A leucine, exposed on a helix and ringed by polar and charged neighbours, is the most distinctive feature of the site studied here. It belongs to a response regulatory domain-containing protein from Bacteroidota, and the binder set against it was a nanobody of 117 residues. All structures and binding outcomes described below are computational predictions, not laboratory measurements.

Target sequence: MIPIAMCIDDDPIVLMLNDLILKEQFFCDQLIKLDKAEFALDYFRQQTTLPSSDWSLPNIIFLDINMPVMDGWEFLEIFTKEFTQFHDKIKVVILSSSVNPADLELAKNHPLVINFIPKPIGETELENLKKHESIAAFF

Starting nanobody: QVQLAESGGGLVQPGGSLRLSCSASGGDLKIRMMGWYRQAPGKQRELVASIFWWASGITNYADSVKGRFTISRDNVEKRVYLEMNNLKPEDTAVYYCNAVIDRTAYWGQGTQVTVSS

Predicted structure:
């Protein structure tokens, strides 16, 4: 299991369903659930105030695109610019309720994005994700 | 109405250089990303390079062009460039400008690049 994952989604039902499936599939030891992108930015800003030996960083962020105030692409812009010291430790999986060709294009070209998964997350998608070189050692 | 205009293709010898240009025009443009794809005869269209507009300096390159090609942008002119150096016959293709503006993808009509001795 990976030590830490994070889910960012403004829908509390989606957060609950993701927690359930990640637990059932033994994906992560801890799941950080956040319902606003700004709270995730605050989490990472707090981590930068600590020595690197004390960082508590997710290996994977499951990021919803469609959120009010700050959408998932705006989050990624800020995250990528502000937290370059985390880029080799954290990967992003984009979650979307529908497949939009423009969102797929952005996901394919972003260096931190390793997958694009239509909601809801299923067992097959998680089994494929466990094989990704960045996290495969944890499974 | 968004329009993408490409220029700069042509015929060049192996080892030569070309610079492609693409401009985006139309109303109020929330550009998120611009880039270049290419398609050789009988092959699938493939990414060459991309640059994010809202995340300074984030670029992505196909492995086959890393170290030879450089993507850059001009925010004022809403223009993207592809500087292609040390060109090889394998780089021969139609090169398409691509842009994601807000949540919509746009494509140029393409410009031919031919690398031949």
């Amino acid at each position: 299991m990976i030590p830490i994952a994070m889910c960012i989604d403004d829908d509390p039902i989606v957060l609950m369903l993701n927690d359930l499936i990640l637990k059932e599939q033994f994906f992560c030891d801890q799941l950080i659930k956040l319902d606003k992108a700004e709270f995730a930015l605050d989490y990472f800003r707090q981590q930068t105030t600590l020595p690197s030996s004390d960082w508590s960083l997710p290996n994977i962020i499951f990021l919803d695109i469609n959120m009010p105030v700050m959408d998932g692409w705006e989050f990624l812009e800020i995250f990528t610019k502000e937290f370059t010291q985390f880029h080799d430790k954290i990967k992003v999986v984009i979650l979307s309720s529908s497949v939009n060709p423009a969102d797929l294009e952005l996901a394919k070209n972003h260096p931190l994005v390793i997958n694009f998964i239509p909601k809801p997350i299923g067992e097959t998608e998680l089994e494929n994700l466990k094989k990704h070189e960045s996290i495969a050692a944890f499974f | 109405q968004v329009q993408l205009a490409e220029s700069g293709g042509g015929l060049v010898q192996p080892g030569g250089s070309l610079r492609l240009s693409c401009s985006a025009s139309g109303g109020d443009l929330k550009i998120r990303m611009m880039g270049w794809y290419r398609q050789a005869p009988g092959k699938q269209r493939e990414l060459v390079a991309s640059i994010f507009w809202w995340a300074s300096g984030i670029t992505n390159y196909a492995d086959s062009v890393k170290g030879r090609f450089t993507i850059s942008r001009d925010n004022v002119e809403k223009r993207v460039y592809l500087e292609m150096n040390n060109l090889k016959p394998e780089d021969t293709a139609v090169y398409y400008c691509n842009a994601v503006i807000d949540r919509t993808a746009y494509w140029g009509q393409g410009t031919q690049v031919t690398v031949s001795s």

The leucine is the target's Leu106. In the starting model it met four binder side chains: Arg32, Met33, Phe52 and Val100. Around them, the binder's Lys30 and Arg32 formed salt bridges with the target's Glu74 and Asp71, Ser50 hydrogen-bonded to Asn109, and Arg103 paired with Asp103 and hydrogen-bonded to Asn66. Trp54 and Ile58 covered the outer edge. This design was the first template, and each round was compared with the template of its time.

### Round 1: positions 50, 52 and 100

The mutations were threonine in place of Ser50, arginine in place of Phe52 and tryptophan in place of Val100. The variant scored below the template, which was kept. Phe52 had lain against the target's Leu106, Asn109 and His110, and Val100 against Glu105 and Leu106; the new contacts could not be modelled reliably. Putting a charge where an aromatic ring had met Leu106 may have contributed, but the three changes cannot be separated.

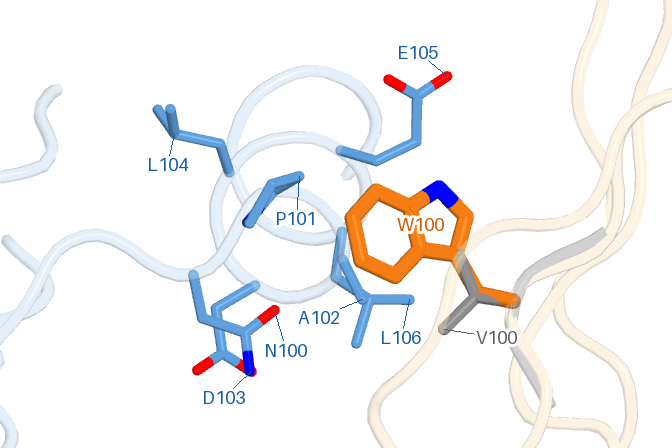
Tryptophan in place of the binder's Val100 (old side chain gray, new one orange), laid onto the earlier pose, with target residues Glu105 and Leu106 among those in blue. Dashes in these pictures mark polar contacts in a single prediction; the text goes by what most predictions agree on, which may be fewer bonds.

### Round 2: positions 52 and 55

Tyrosine replaced Phe52 and serine replaced Ala55. Predicted affinity was lower, and the template stood. Ala55 had made only slight contact with the target's Glu77, whereas Phe52 was a central contact. Tyrosine keeps the ring but adds a polar hydroxyl, which possibly suited the surroundings of Leu106 less well. No dependable pose was available to test this.

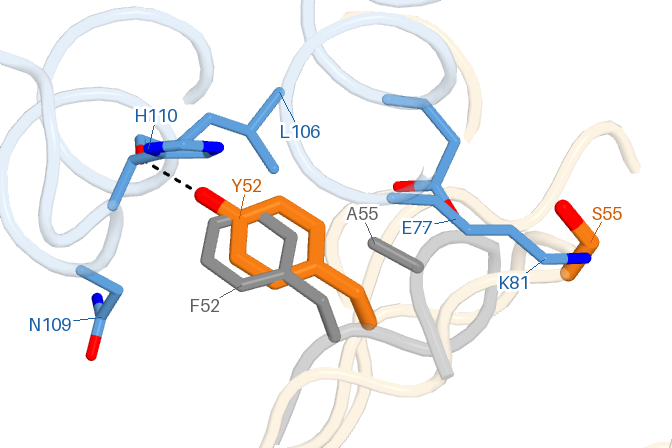
Tyrosine in place of Phe52 and serine in place of Ala55, with target residues Glu77, Lys81, Leu106, Asn109 and His110.

### Round 3: positions 33, 52 and 100

Three mutations came together: tyrosine in place of Met33, lysine in place of Phe52 and tyrosine in place of Val100. Predicted binding was weaker, so the template did not change. All three original side chains had touched the target's Leu106. The likeliest reading is that more polar replacements cost nonpolar contact there, although the new arrangement remained uncertain.

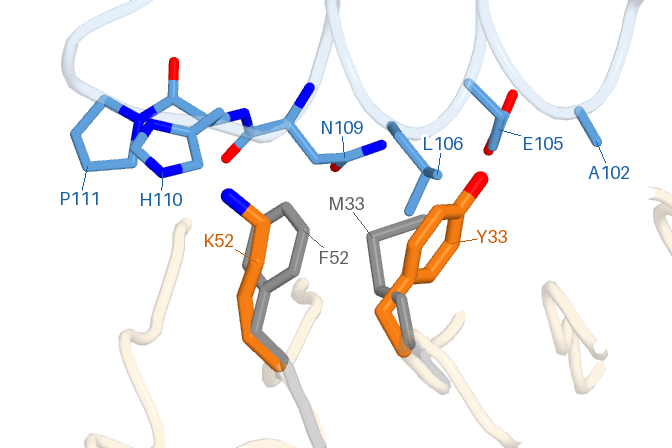
Lysine in place of Phe52 and tyrosine in place of Met33, laid onto the earlier pose, with target residues including Glu105, Leu106 and Asn109.

### Round 4: positions 52 and 103

Tyrosine in place of Phe52 was now paired with lysine in place of Arg103. The result was a predicted loss, and the template was retained. Arg103 had formed a salt bridge with the target's Asp103 and a hydrogen bond to Asn66. Lysine preserves the positive charge, so charge alone may not have been enough, but the tyrosine could equally account for the loss.

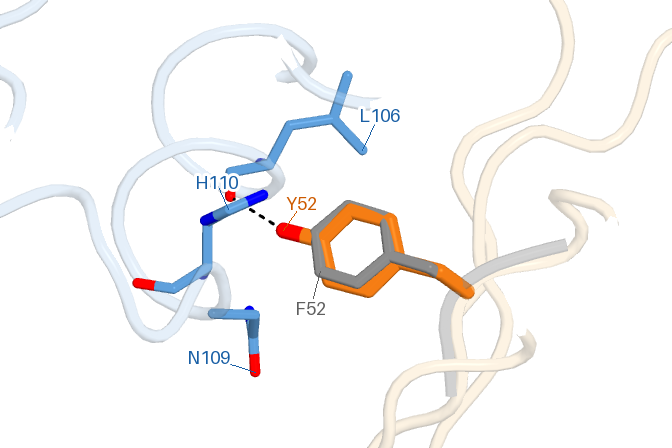
Tyrosine in place of the binder's Phe52, with target residues Leu106, Asn109 and His110.

### Round 5: positions 98 and 100

Here threonine replaced Asn98 and isoleucine replaced Val100. The pair was predicted to destabilize the complex relative to the template, which stayed in use. Asn98 had only grazed the target's Glu105, while Val100 had rested on Glu105 and Leu106. Isoleucine is also nonpolar, merely larger, so lost greasiness cannot explain the result; the contacts leave the cause open.

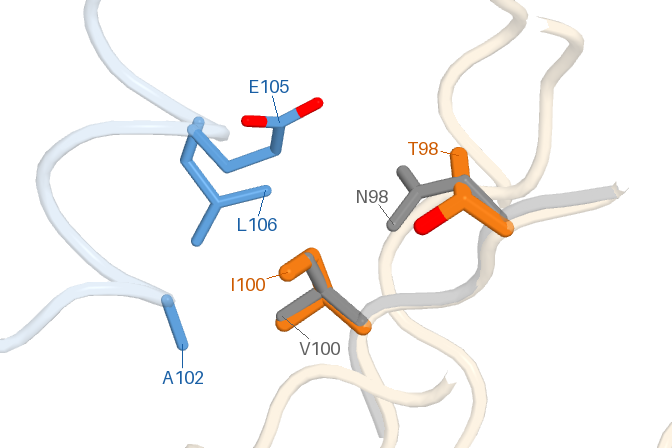
Isoleucine in place of Val100 and threonine in place of Asn98, laid onto the earlier pose, with target residues Ala102, Glu105 and Leu106.

### Round 6: positions 55, 103 and 104

Proline in place of Ala55, leucine in place of Arg103 and methionine in place of Thr104 were tested together. They scored below the template, and none was carried forward. Ala55 and Thr104 had made only marginal contacts, with the target's Glu77 and Ala102. Leucine cannot carry arginine's charge, so losing the salt bridge to Asp103 is a plausible contributor.

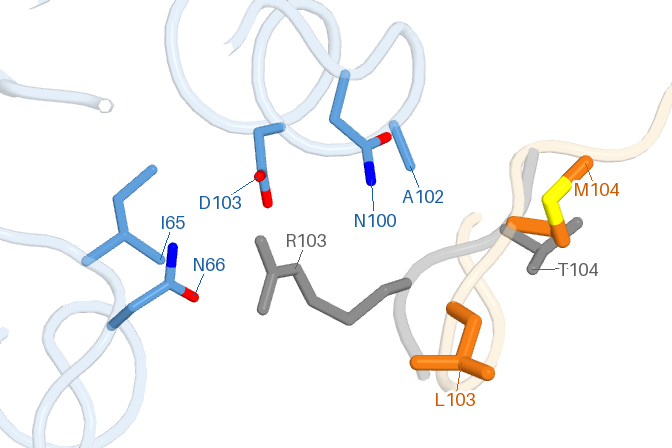
Leucine in place of Arg103 and methionine in place of Thr104, laid onto the earlier pose, with target residues including Asn66 and Asp103.

### Round 7: positions 58 and 103

The mutations were threonine in place of Ile58 and glutamine in place of Arg103. Predicted affinity was again lower than the template's, which remained. Ile58 had sat against the target's Thr80 and Pro111. Glutamine is polar but uncharged, so it could not have kept the salt bridge to Asp103; threonine's lower greasiness near Pro111 may also have mattered.

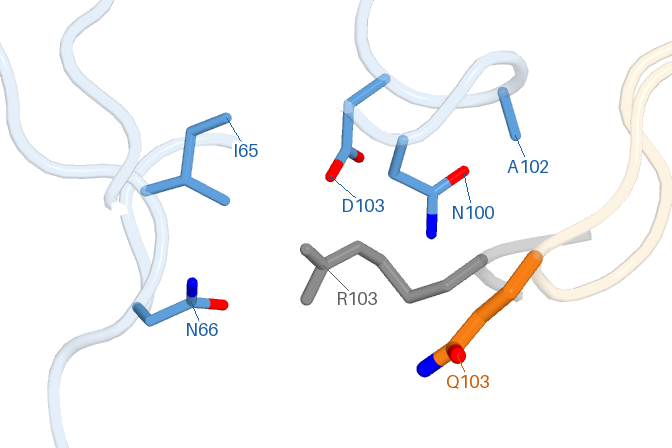
Glutamine in place of the binder's Arg103, with target residues Ile65, Asn66, Asn100, Ala102 and Asp103.

### Round 8: positions 54, 58 and 104

Lysine replaced Trp54, asparagine replaced Ile58 and leucine replaced Thr104. The combination lost ground in the predictions, leaving the template in place. Trp54 had covered the target's Trp73, Leu76, Glu77 and His110, and Ile58 had touched Thr80 and Pro111. Two nonpolar side chains at the edge had become polar or charged, a reasonable but unproven explanation.

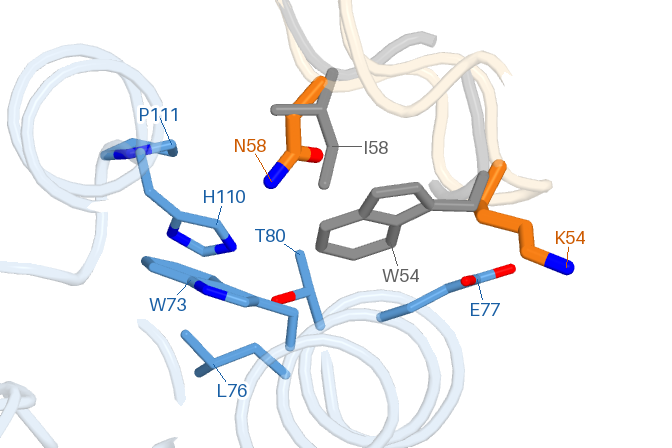
Lysine in place of Trp54 and asparagine in place of Ile58, laid onto the earlier pose, with target residues including Trp73, Glu77 and Pro111.

### Round 9: positions 33 and 54

Glutamate in place of Met33 joined lysine in place of Trp54. Predicted binding was weaker than the template's, and neither mutation was kept. Met33 had contacted the target's Glu105, Leu106 and Asn109. A negative charge introduced beside Glu105 would be expected to repel it, though the lysine's share of the loss is unknown.

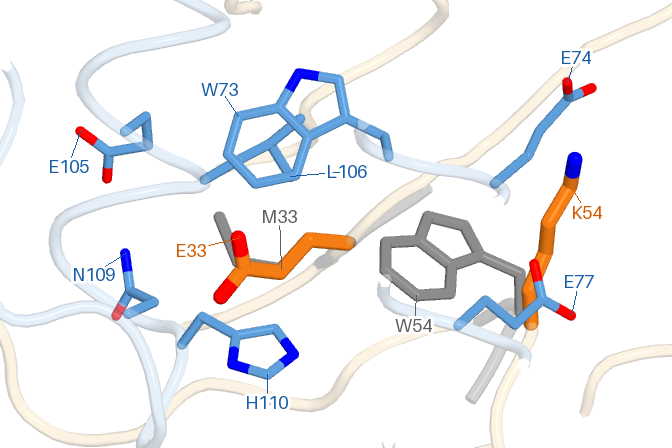
Glutamate in place of Met33 and lysine in place of Trp54, laid onto the earlier pose, with target residues including Glu77, Glu105 and Leu106.

### Round 10: positions 32 and 33

Phenylalanine replaced Arg32 and tyrosine replaced Met33. This gave a predicted loss, so the template continued unchanged. Arg32 had formed a salt bridge with the target's Asp71 while also lying against Leu106. Phenylalanine could offer only nonpolar contact, and the missing charge probably counted against it.

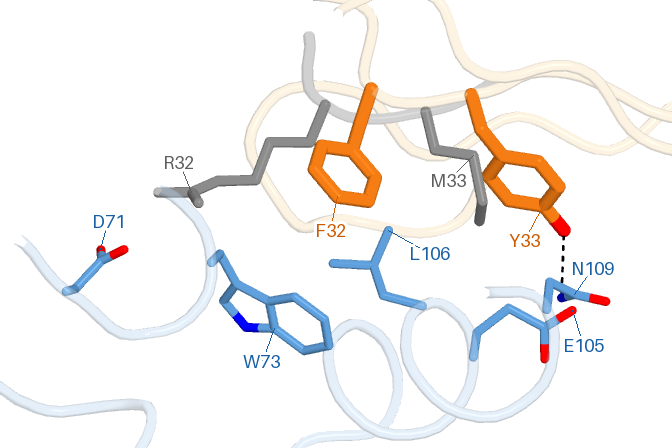
Tyrosine in place of Met33 and phenylalanine in place of Arg32, with target residues Asp71, Trp73, Glu105, Leu106 and Asn109.

### Round 11: positions 32 and 58

Asparagine in place of Arg32 was combined with leucine in place of Ile58. The variant was ranked beneath the template, which was not replaced. Asparagine has no charge with which to maintain the salt bridge to the target's Asp71. Leucine at 58 is as greasy as isoleucine, so the change at 32 is the easier one to blame, though it was never isolated.

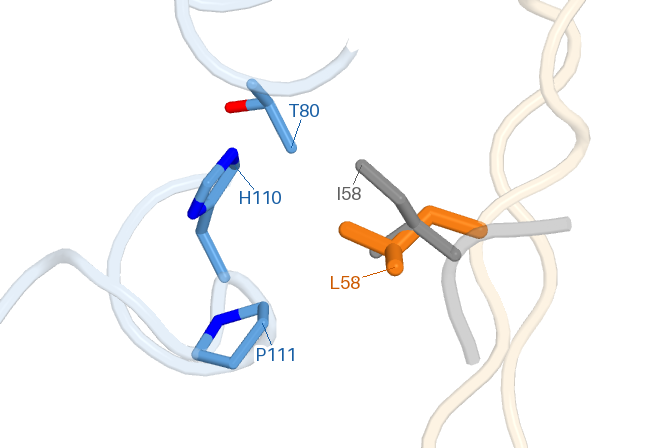
Leucine in place of the binder's Ile58, with target residues Thr80, His110 and Pro111.

### Round 12: positions 58 and 105

Valine replaced Ile58 and leucine replaced Ala105. Predicted affinity was much higher, and the variant became the new template. Val58 kept contact with the target's Pro111 but not Thr80. Leu105 reached Pro101 and Glu105 as well as Ala102, which Ala105 had already touched. Elsewhere, Tyr37 gained a hydrogen bond to Lys108 and Asn98 one to Glu105. The larger nonpolar side chain at 105 probably helped, but the pair was tested only together.

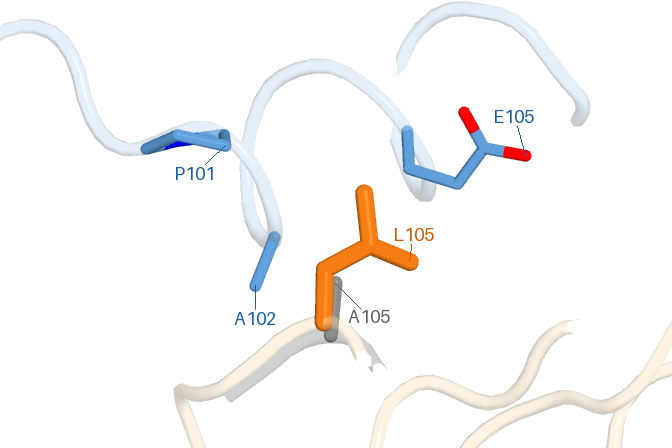
Leucine in place of the binder's Ala105, with target residues Pro101, Ala102 and Glu105.

### Round 13: positions 50 and 103

On this new template, lysine replaced Ser50 and isoleucine replaced Arg103. Binding was predicted to be far weaker, and both mutations were dropped. Ser50 had hydrogen-bonded to the target's Asn109. Arg103 had held Asp103 and Asn66, with its backbone also hydrogen-bonded to Asn100. Isoleucine cannot replace the charged contact, which may explain part of the large loss.

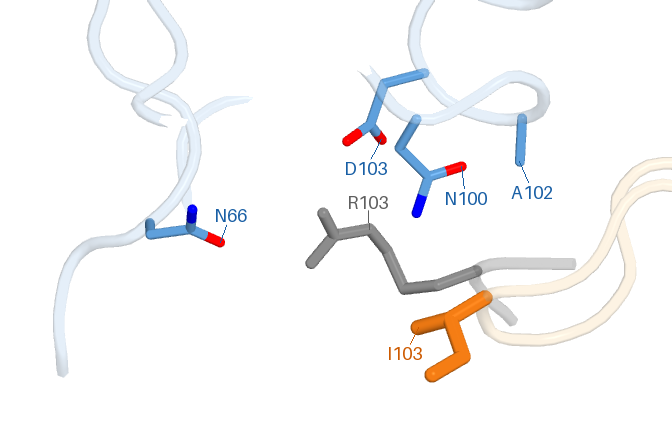
Isoleucine in place of Arg103, laid onto the earlier pose, with target residues Asn66, Asn100, Ala102 and Asp103.

### Round 14: positions 50, 100 and 103

Asparagine in place of Ser50, leucine in place of Val100 and asparagine in place of Arg103 were introduced together. The set scored far below the template, which was preserved. Val100 by now also touched the target's Ala102, alongside Glu105 and Leu106. Asparagine at 103 is uncharged and shorter than arginine, so a lost salt bridge to Asp103 is again a likely factor, though not the only candidate.

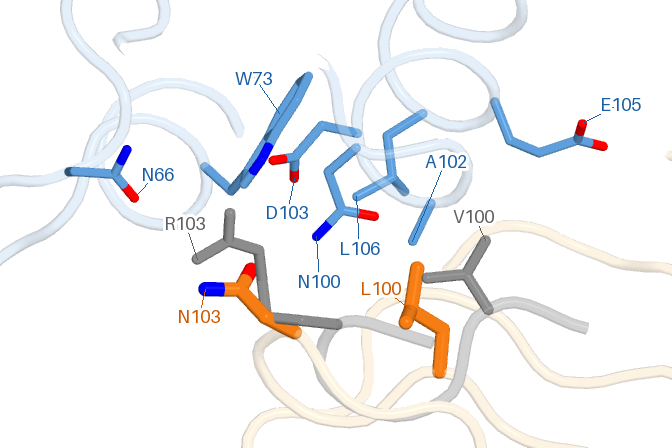
Asparagine in place of Arg103 and leucine in place of Val100, with target residues including Asn66, Asp103, Glu105 and Leu106.

### Round 15: positions 31, 54 and 104

Valine replaced Ile31, glycine replaced Trp54 and serine replaced Thr104. The trio was predicted to stabilize the complex, and it became the template. Trp54 had by then been touching the target's Glu77 and Thr80; Gly54 scarcely met Glu77. Position 31 had no steady contact before or after, and position 104 stayed marginal. Ala55 gained contact with Lys81. Removing the bulky tryptophan may have made room for this, but the contacts do not settle the matter.

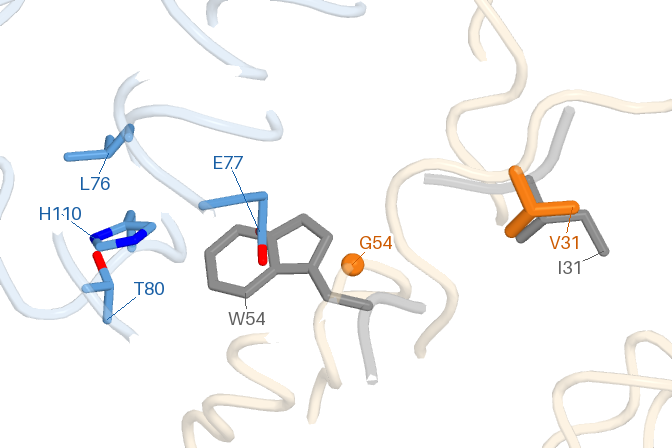
Glycine in place of Trp54 and valine in place of Ile31, with target residues Leu76, Glu77, Thr80 and His110.

### Round 16: positions 53 and 55

Phenylalanine in place of Trp53 accompanied proline in place of Ala55. There was a further predicted gain, and both mutations entered the template. Position 53 made no steady contact in either model. Pro55 touched the target's Glu77 as well as Lys81, while Arg32 lost its contact with Trp73. Proline's larger nonpolar surface could account for the added contact, although the gain belongs to the pair.

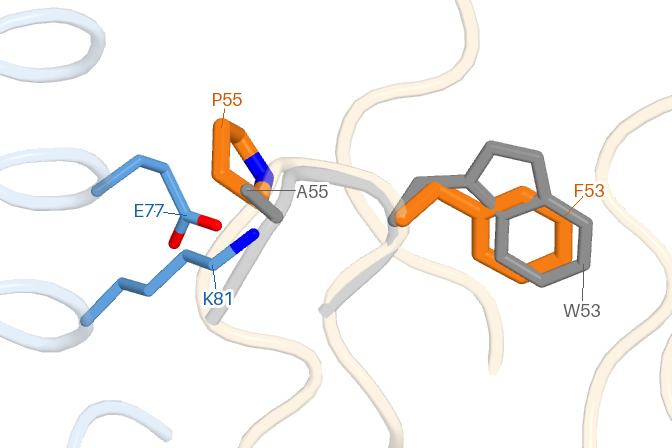
Proline in place of Ala55 and phenylalanine in place of Trp53, with target residues Glu77 and Lys81.

### Round 17: positions 50 and 52

Glutamine replaced Ser50 and leucine replaced Phe52. Predicted binding was far weaker, and the template was left alone. This time the new contacts were visible. Gln50 kept its hydrogen bond to the target's Asn109 and added one to Glu105, yet Leu52 retained only Glu77, losing Leu106, Asn109 and His110. Met33 lost its contact with Asn109, Pro55 with Lys81 and Ser56 its packing against Glu77. The smaller, non-aromatic side chain at 52 probably covered too little.

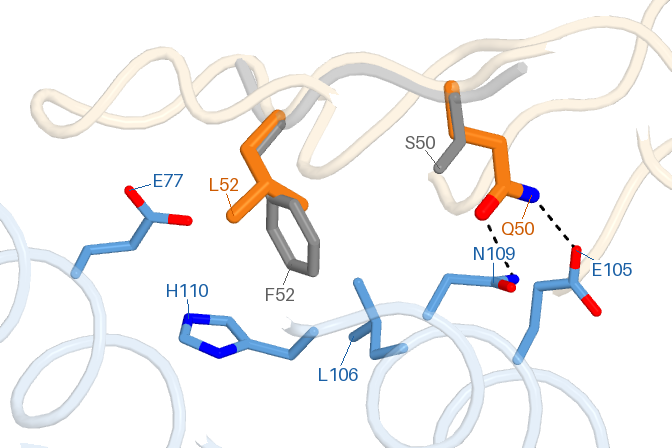
Leucine in place of Phe52 and glutamine in place of Ser50, with target residues Glu77, Glu105, Leu106, Asn109 and His110.

### Round 18: positions 52 and 100

Aspartate replaced Phe52 and isoleucine replaced Val100. The pair fell far below the template in the predictions and was not adopted. Phe52 had spanned the target's Glu77, Leu106, Asn109 and His110. A negative charge would be poorly matched to Leu106 and unwelcome near Glu77, a probable reason for the loss, although isoleucine's part is unresolved.

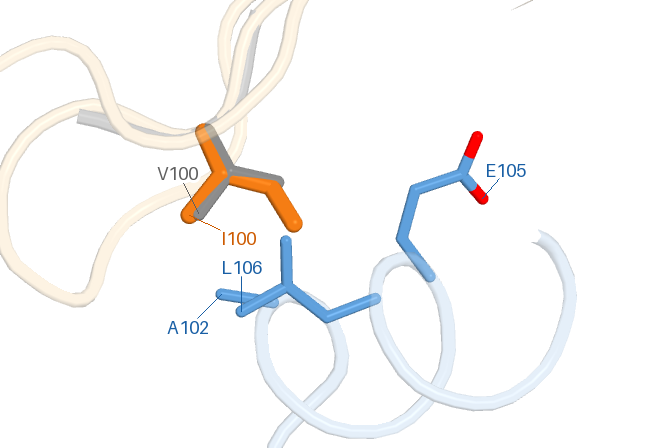
Isoleucine in place of the binder's Val100, laid onto the earlier pose, with target residues Ala102, Glu105 and Leu106.

### The best design and what the site favors

The template from round 16 was the best design overall, with predicted affinity far above that of the starting nanobody.

Final nanobody: QVQLAESGGGLVQPGGSLRLSCSASGGDLKVRMMGWYRQAPGKQRELVASIFFGPSGVTNYADSVKGRFTISRDNVEKRVYLEMNNLKPEDTAVYYCNAVIDRSLYWGQGTQVTVSS

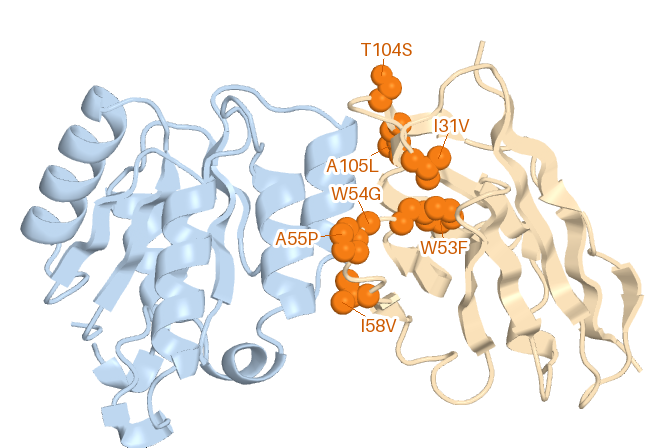
The whole final complex, with the target in pale blue, the binder in pale orange and the side chains that differ from the start as orange spheres.

The predictions favor a nonpolar centre over the target's Leu106, framed by matched charges. Phe52 and Val100 carried that centre with Met33. Every replacement tried at these three positions accompanied a loss, including conservative ones, but always alongside other mutations. An aromatic ring at 52, a small nonpolar side chain at 100 and methionine at 33 are therefore the safer choices, and charge at 52 is best avoided.

At the rim, positive side chains suited the target's acidic residues: Lys30 with Glu74, Arg32 with Asp71 and Arg103 with Asp103. No substitute for either arginine gained, not even lysine at 103, though none was tested alone. Small, polar Ser50 served Asn109, and larger replacements there never helped, again only in combination.

The periphery was more tolerant. Leucine at 105 and valine at 58 arrived together with the largest predicted gain, while polar residues at 58 accompanied losses. At 54, glycine appeared in a gain and lysine only in losses, so bulk there seems unnecessary. Proline at 55 depended on its company: it was present in a loss on the first template and in a gain later. The predictions thus favor preserving the centre and its charge pairs, and seeking improvement at the edges.